Our target was a TIGR00725 family protein from Archaea, and our binder was a nanobody of 121 residues.

Target sequence: MHAINIGIIGGSHTDDYYCSIAYKVGELLAKKNIVVICGGKEGIMECVSKGVSDNNGIVIGILPGNDKTEGNRYLTIAMPTGIGYMRNFLIVRASDALIAIEGFSGTTSEAAFAISEGKTVVSIGDLDIKRKETDGKLIRASDPEEAVEIAISEATKHAHNKIDKSL

Starting nanobody: QVQLQESGGGLVQAGGSLRLSCTYSGQTFNIYRFGWFRQAPGKERETVATIFLVTGRLQYADAVKGRFTISRDNAKDTVYLEMNSLKPEDTAVYYCASRSVTEYGDLVDNWGQGTQVTVSS

This is the structural model for those sequences.
């Protein structure tokens, strides 16, 4: 049985408010044995990674460059790719659902790609994306507990649907 | 739509116990949390207890911690509120509520009709 993967997308810069949110998201996911996928750098990515690491979870950083030491110090696995910005698609592809925390244009592009591939993005922040009825969901959550509850539920549904179609 | 039906209310002496039940039906697949709420005459509705279905996390109002327990029996499609060491100030109409995610990503609340709990001194 494959693990459930939840991607975290958010900016490389953040404030104490969103960092505490990201940390709590990481903590909650780790406690449910969810594998966390992120871009492995600073900001939201680092705050989430610390929350996961402090709670003995698994966080995988998919890095844009060639050197694994470019990843934040809380990653369980730092995976350099050398494909730069394009690595954002790998984050989405590795995830069964995603949580977006704060973020700007980069986060928006990852979320839009995920949604176009039928995956759910749960947003803590003011992310807004126009979508078709047949696309994945964009769900706004008010706090880390709500975001994690929804994301795990949606990721579990997504994983079951993929298994059914492949059979 | 989700339909919720409370039961188990009634009259009880202070120090007594009751168990409330909330049976749910309909489009329940998208529910991610249930809550118990109460409203005493002349007061605003307040949260009593919450159960998050995926993580299993429980939350309680300070006034009921250690006395009330929320639980869920998935096989019976029922959420419970075990109320012990009841006090006259626990007298209220108790409501069960659910929160779901729609296919468009909106969060929707559904409420039961309520059940009266009266605690006599």
């Amino acid at each position: 049985m494959h693990a459930i993967n939840i991607g975290i997308i958010g900016g490389s810069h953040t404030d104490d408010y969103y960092c505490s949110i990201a940390y709590k998201v990481g903590e909650l996911l780790a406690k449910k044995n969810i594998v966390v996928i992120c871009g492995g750098k600073e900001g939201i990515m680092e705050c989430v990674s610390k929350g996961v690491s402090d709670n003995n979870g698994i966080v995988i950083g998919i890095l844009p460059g060639n050197d694994k030491t470019e990843g934040n110090r809380y990653l369980t696995i730092a995976m350099p790719t050398g494909i730069g910005y394009m690595r954002n698609f790998l984050i989405v592809r590795a995830s069964d659902a995603l949580i977006a925390i704060e973020g700007f244009s980069g986060t928006t592009s990852e979320a839009a790609f995920a949604i176009s591939e039928g995956k759910t993005v749960v947003s803590i922040g003011d992310l807004d994306i126009k979508r078709k009825e047949t696309d994945g969901k964009l769900i706004r959550a008010s706090d880390p507990e709500e975001a994690v509850e929804i994301a795990i539920s949606e990721a579990t549904k997504h994983a079951h649907n993929k298994i059914d179609k492949s059979l | 739509q989700v339909q919720l039906q409370e039961s188990g209310g009634g009259l009880v002496q202070a120090g007594g116990s009751l168990r409330l039940s909330c049976t749910y039906s309909g489009q329940t697949f998208n529910i991610y949390r249930f809550g118990w709420f109460r409203q005493a005459p002349g007061k605003e509705r307040e949260t009593v207890a919450t159960i998050f279905l995926v993580t299993g996390r429980l939350q309680y109002a300070d006034a009921v911690k250690g006395r009330f327990t929320i639980s869920r029996d998935n096989a019976k499609d029922t959420v419970y509120l075990e109320m012990n060491s009841l006090k006259p100030e626990d007298t209220a109409v108790y409501y069960c509520a659910s929160r779901s995610v729609t296919e468009y990503g909106d969060l929707v609340d559904n409420w039961g009709q309520g059940t009266q709990v009266t605690v006599s001194s």

The site on the target was mostly helical. It combined an acidic stretch, Glu145, Glu146, Glu149 and Glu154, with nonpolar residues such as Leu28, Val148 and Ile150. Beside these lay a strand carrying Ile139 and a loop carrying Arg131.

All structures and binding outcomes here came from computation, not measurement. Numbering runs sequentially along each chain, without an antibody scheme. At each step we changed the best design so far, which I'll call the template. The first template, our starting nanobody, could not be placed reliably on the target.

## Step 1: Y32F and L107N

We began with Y32F in CDR1 and L107N in CDR3, and the pair ranked lower. Neither this variant nor the template had a dependable binding geometry, so contacts could not explain the difference. We kept the starting sequence.

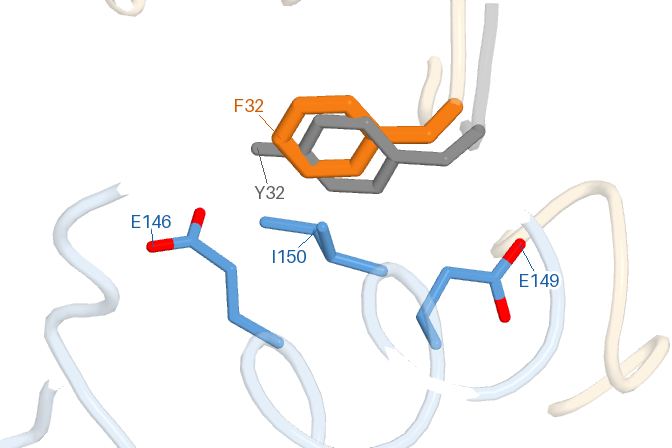
Y32F is shown with the old side chain in gray, the new one in orange, and target Glu146, Glu149 and Ile150 in blue. The close-ups each come from a single predicted structure, whose polar contacts are dashed; the text goes by what most predictions agree on, which may be fewer bonds.

## Step 2: R57W

With R57W in CDR2, the nanobody was predicted to bind far better. A well-defined complex appeared, with Trp57 resting against the target's Leu28, Lys32, Glu145 and Val148. The broad indole probably suited the two nonpolar residues and the carbon stems of the charged ones better than arginine did. This became our template.

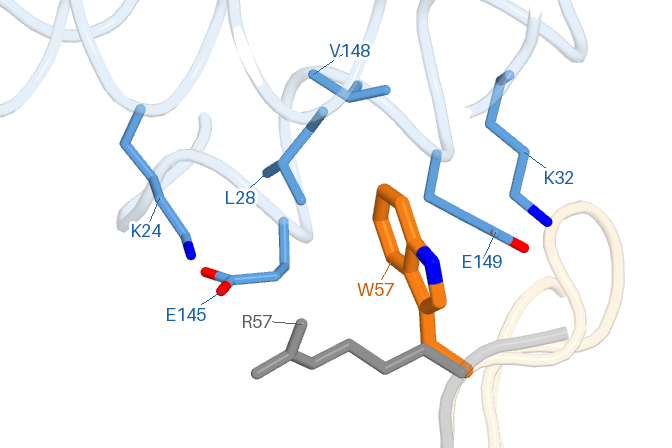
R57W is shown beside target Leu28, Lys32, Glu145 and Val148.

## Step 3: G105R

G105R, in CDR3, was computed to be strongly unfavorable. Glycine had only grazed target Lys137, Leu138 and Ile139. The arginine lay against target Arg131, bringing two positive charges together, and the backbone of binder Tyr104 lost its hydrogen bond to Arg131. Both repulsion and bulk may have contributed, and we kept glycine.

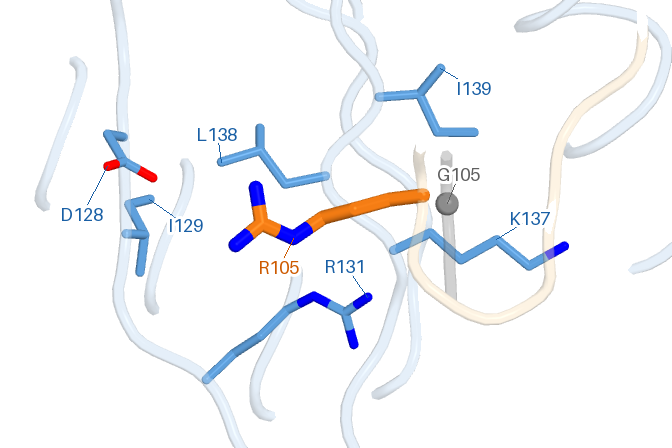
G105R appears near target Arg131, Lys137, Leu138 and Ile139.

## Step 4: V101H

Next came V101H in CDR3, and the modelled interface deteriorated. Valine had touched target Ile139 and Ile150. Histidine kept Ile139 and hydrogen-bonded to target Glu154, but gave up Ile150, while binder Leu107 came away from Ile139. The new bond apparently did not repay the lost nonpolar contact, so valine stayed.

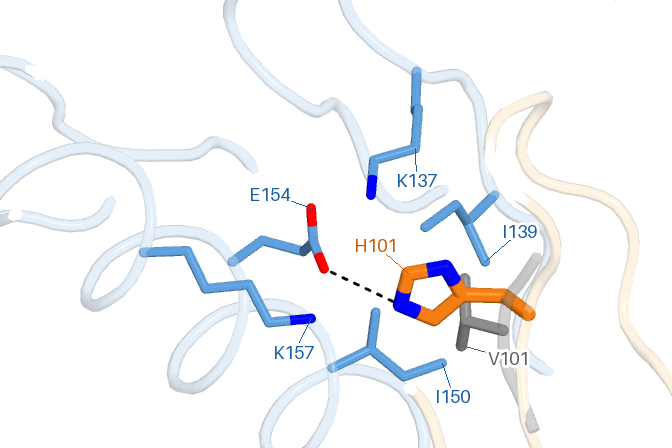
V101H is drawn with target Ile139, Ile150 and Glu154.

## Step 5: R33S and F52L

Together, R33S in CDR1 and F52L in CDR2 were expected to hurt binding. Arg33 had formed a salt bridge with target Glu146, whereas serine found no lasting partner. Leucine still met target Glu145 and Glu149, as phenylalanine had. The missing salt bridge was a plausible cause, though the two changes were not separated. We took neither.

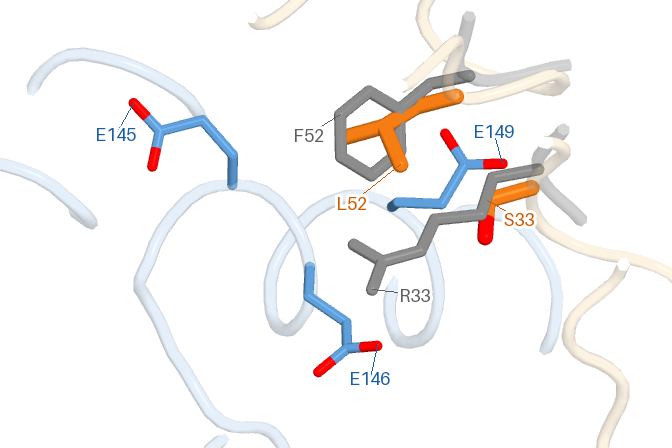
F52L and R33S are shown with target Glu145, Glu146 and Glu149.

## Step 6: Y32N and F52S

The combination of Y32N and F52S ranked lower and was set aside. Tyr32 had lain against target Glu146, Glu149 and Ile150, hydrogen-bonding to Glu146; asparagine reached only Glu149. Ser52 replaced the phenyl ring's packing with a hydrogen bond to Glu149.

Elsewhere in the binder, Arg33 moved its salt bridge from Glu146 to Glu149, and Leu53 and Val54 lost their backbone hydrogen bonds to Glu149. Removing two rings seemed to disturb the whole network around that glutamate.

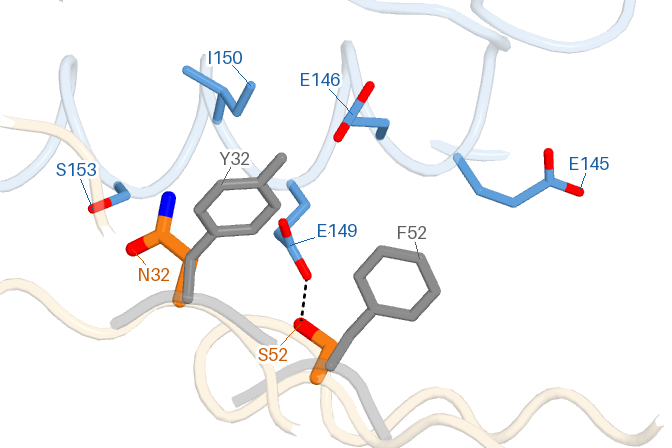
Y32N and F52S appear beside target Glu145, Glu146, Glu149 and Ile150.

## Step 7: F52N

With F52N alone, the design was predicted to bind far worse. Phenylalanine had covered target Glu145 and Glu149, and with asparagine the nanobody no longer had a reliable placement. Remember that glutamate has a carbon stem beneath its charge: a ring could presumably use that surface where a small amide could not. Phe52 remained.

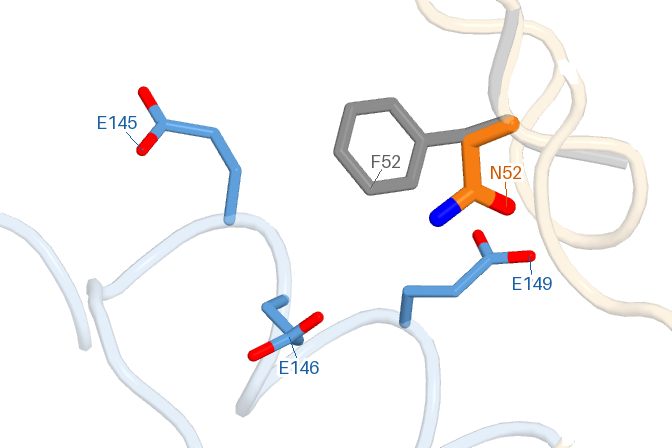
The F52N variant is overlaid on the earlier design's pose, near target Glu145, Glu146 and Glu149.

## Step 8: Q59N

Q59N, in CDR2, left the ranking essentially unchanged. Glutamine had brushed target Glu145, and asparagine hydrogen-bonded to it. Binder Phe52 gained contact with target Glu146, but binder Arg33 lost its salt bridge there, and binder Leu107 left target Ile139. Gains and losses may have cancelled, and the template stood.

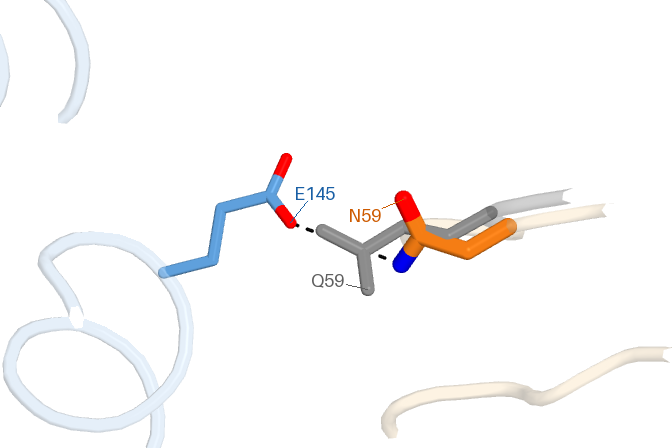
Q59N is shown next to target Glu145.

## Step 9: L53F

The CDR2 change L53F was computed to be unfavorable. Both residues bonded to target Glu149 through the backbone. Binder Arg33 gained a salt bridge with target Asp143, while binder Val54 lost contact with target Ile152. That loss may have mattered, but the contacts gave no clear explanation. We retained leucine.

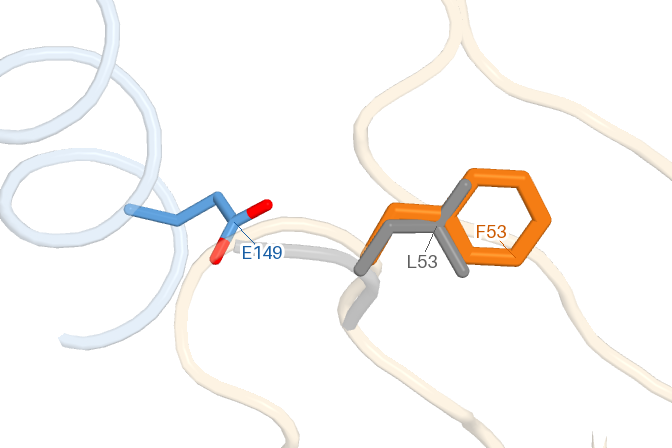
L53F is drawn beside target Glu149.

## Step 10: Y32D and G105S

When we combined Y32D with G105S, the design ranked far lower. It had no trustworthy placement, so there were no new contacts to inspect. Aspartate removed the ring and would have put a negative charge near target Glu146 and Glu149, a likely source of repulsion. Losing Gly105 could also have contributed, and both changes were dropped.

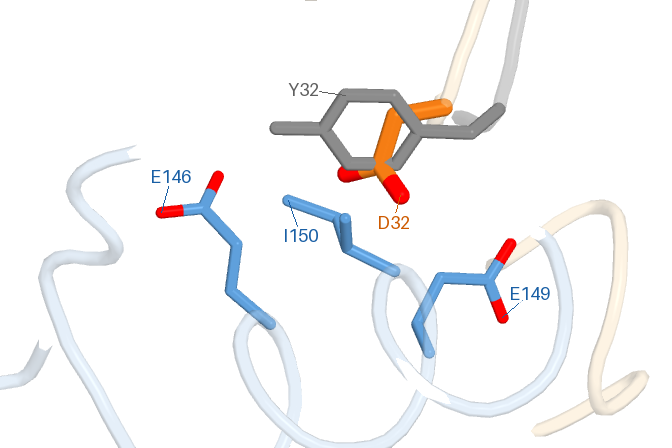
Y32D appears with target Glu146, Glu149 and Ile150.

## Step 11: Y32F

We then tried Y32F by itself, and the modelled interface improved. Phenylalanine kept the contacts with target Glu146, Glu149 and Ile150, losing only the hydrogen bond to Glu146. Perhaps that bond had not covered the cost of taking the hydroxyl out of water. Y32F entered the template. Notice that in step 1 it had come with L107N, and before Trp57, so that result said little about it alone.

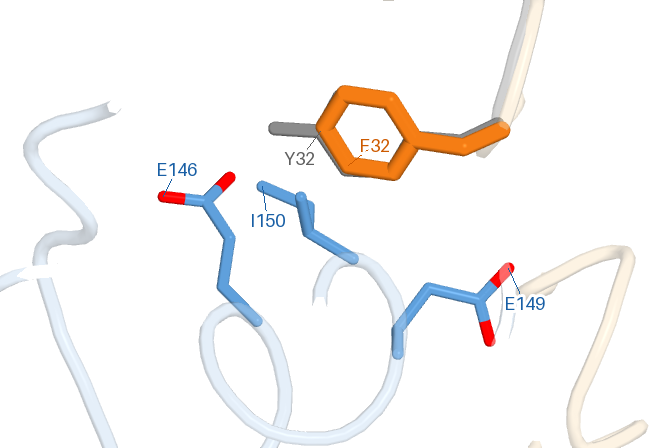
Y32F is shown against target Glu146, Glu149 and Ile150.

## Step 12: G105E

G105E was expected to hurt binding. Where glycine had made only glancing contact, glutamate formed a salt bridge with target Arg131, leaned on Lys137 and hydrogen-bonded to the Leu138 backbone. Binder Leu107 even gained target Ile150. Yet binder Tyr104 again lost its backbone bond to Arg131, suggesting that loop shape mattered more than the added contacts. Glycine stayed.

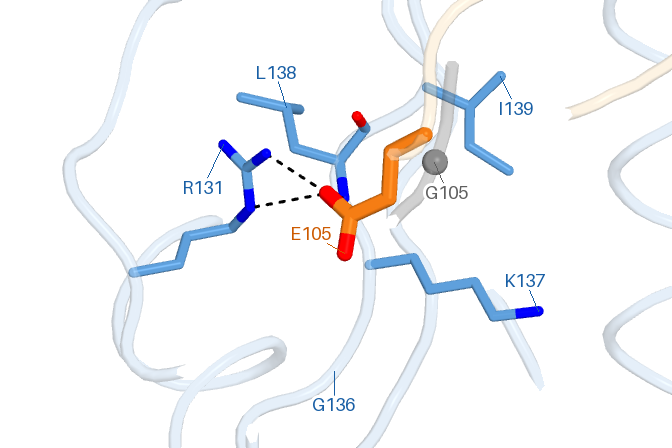
G105E is drawn among target Arg131, Lys137, Leu138 and Ile139.

## Step 13: G105N

The variant carrying G105N ranked lower, and we discarded it. Asparagine settled against target Lys137 and Ile139, but binder Tyr104 lost its bond to target Arg131, and binder Leu107 lost Ile139. Positive, negative and neutral side chains had now all cost the same bond. My reading is that this loop needed glycine's small size or backbone freedom.

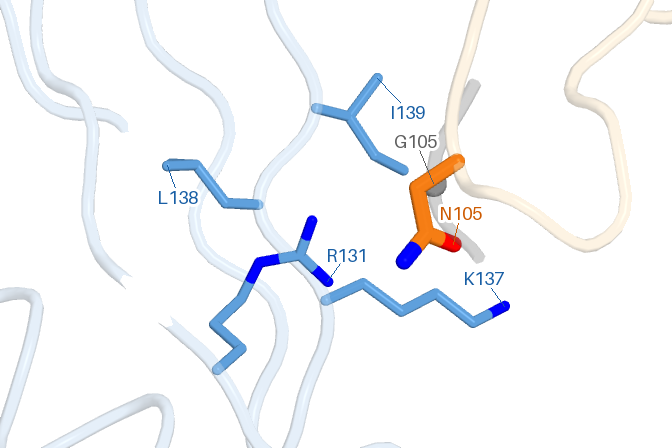
G105N is shown near target Arg131, Lys137 and Ile139.

## Step 14: F52W and W57R

With F52W and W57R, the modelled interface deteriorated sharply. Trp52 kept target Glu145 and Glu149 and added Glu146, though binder Arg33 lost its salt bridge. Arg57 paired with Glu145, but sat near the positive target Lys24 and gave up tryptophan's packing around Leu28 and Val148. Given step 2, losing Trp57 was the likelier cause, although F52W was never tested alone. The template stayed as it was.

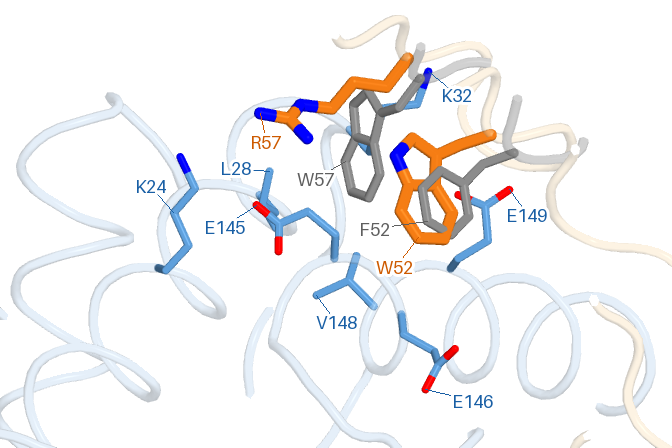
W57R and F52W appear with target Lys24, Leu28, Glu145, Glu146, Val148 and Glu149.

## Step 15: F52Y and V101Y

A design with F52Y and V101Y was predicted to bind better. Tyr52 held target Glu145 and Glu149 and added Glu146. Tyr101 kept valine's contacts with target Ile139 and Ile150 while touching and hydrogen-bonding to Glu154, which histidine had reached only at the expense of Ile150.

The backbone bond to target Arg131 passed from binder Tyr104 to Glu103, and binder Leu107 left Ile139. Neither tyrosine could be credited separately, and both joined the template.

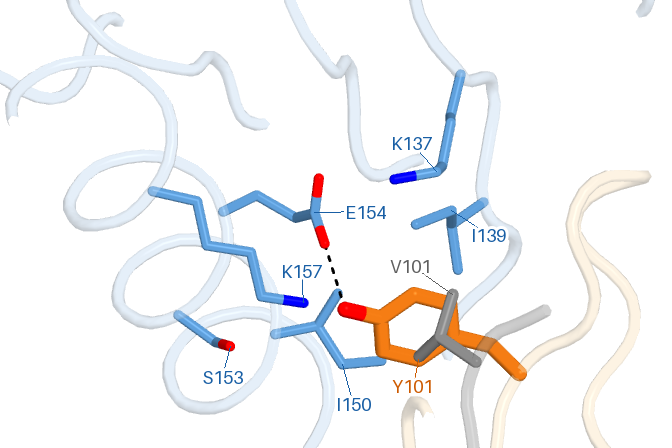
V101Y is shown with target Ile139, Ile150 and Glu154.

## Step 16: F29Y

F29Y, in CDR1, was computed to be about neutral. Neither phenylalanine nor tyrosine made persistent contact with the target, so the extra hydroxyl presumably had little to act on. We did not carry it forward.

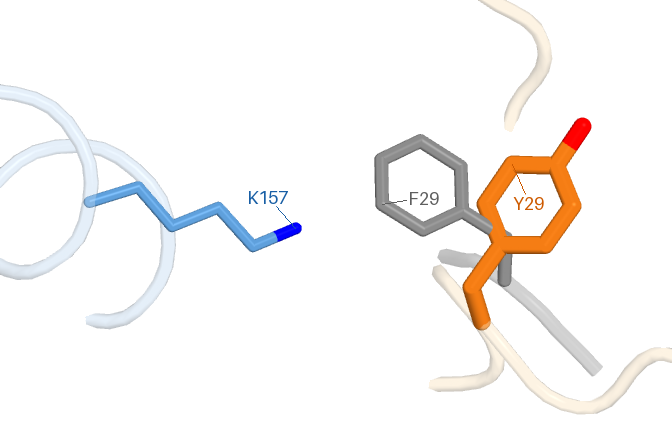
F29Y is drawn with target Lys157.

## Step 17: F29Y and Y52K

Pairing F29Y with Y52K gave a design that ranked far lower. Tyr29 now touched target Lys157, and Lys52 formed a salt bridge with target Glu145 but lost Glu146. Binder Tyr101 gained a hydrogen bond to target Ser153. As in step 6, however, binder Arg33 switched from Glu146 to Glu149, and the Leu53 and Val54 backbones let go of that glutamate. Since F29Y alone had been neutral, Y52K was the probable cause. We kept neither.

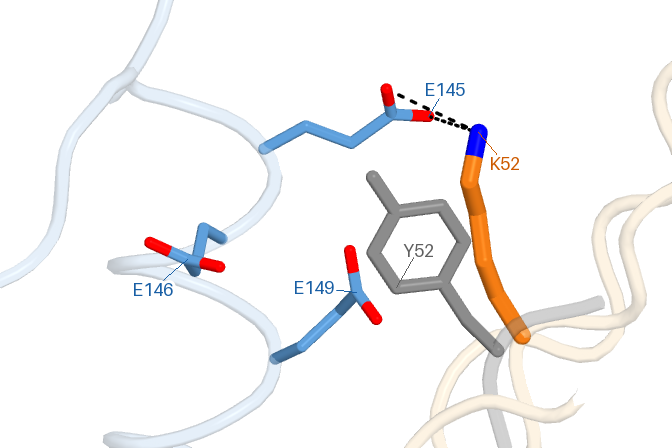
Y52K appears beside target Glu145, Glu146 and Glu149.

## Step 18: N30W and T55K

N30W in CDR1 with T55K in CDR2 was expected to hurt greatly, and the complex lost its defined geometry. Asn30 had hydrogen-bonded to target Lys157. Thr55 had nestled against target Lys32 and Glu149, bonding to both through its backbone and to Glu149 through its hydroxyl. Either larger residue might have disrupted the fit, and the template was retained.

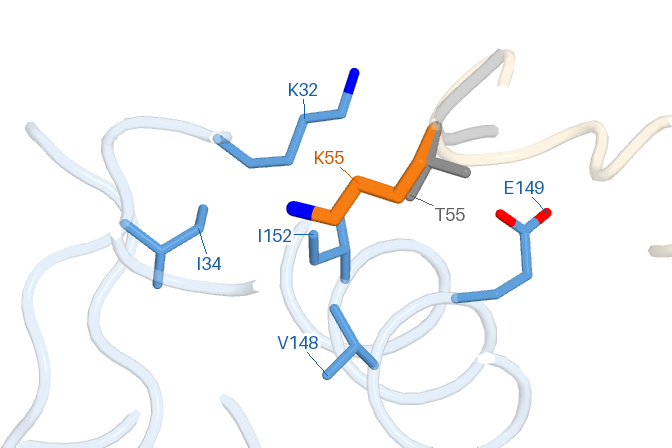
T55K is shown with the variant overlaid on the earlier design's pose, near target Lys32, Val148, Glu149 and Ile152.

## The resulting design

The best design overall came from step 15. It carried Y32F, F52Y, R57W and V101Y, had a confidently modelled interface, and was predicted to bind far better than the start.

Final sequence: QVQLQESGGGLVQAGGSLRLSCTYSGQTFNIFRFGWFRQAPGKERETVATIYLVTGWLQYADAVKGRFTISRDNAKDTVYLEMNSLKPEDTAVYYCASRSYTEYGDLVDNWGQGTQVTVSS

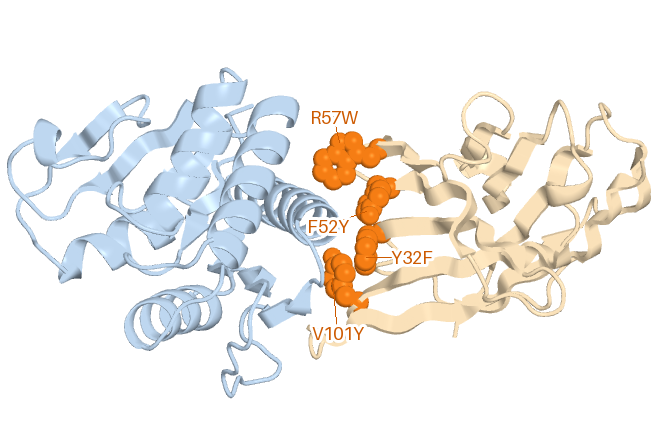
The whole final complex is shown with the target in pale blue, the binder in pale orange, and side chains that differ from the start as orange spheres.

So what did this target want from a binder? Despite the site's acidity, the predictions favored aromatic side chains. The clearest case was tryptophan at binder position 57, against target Leu28 and Val148. They also favored phenylalanine at 32 and phenylalanine or tyrosine at 52, over the target's glutamates, and, together with Tyr52, a tyrosine at 101 spanning target Ile139, Ile150 and Glu154.

Around those rings, the favored binder kept a polar network: Arg33 and Arg99 paired with target Glu146, the backbone of positions 53 to 55 held target Glu149, and Asn30 reached target Lys157. Position 105 was best left as glycine, which in the final model bonded backbone to backbone with target Arg140.

The predictions argued against small polar or charged replacements for the rings, against the side chains tried at 105, and against bringing like charges together. A new salt bridge or hydrogen bond was generally not favored when it came at the cost of existing packing or backbone bonds.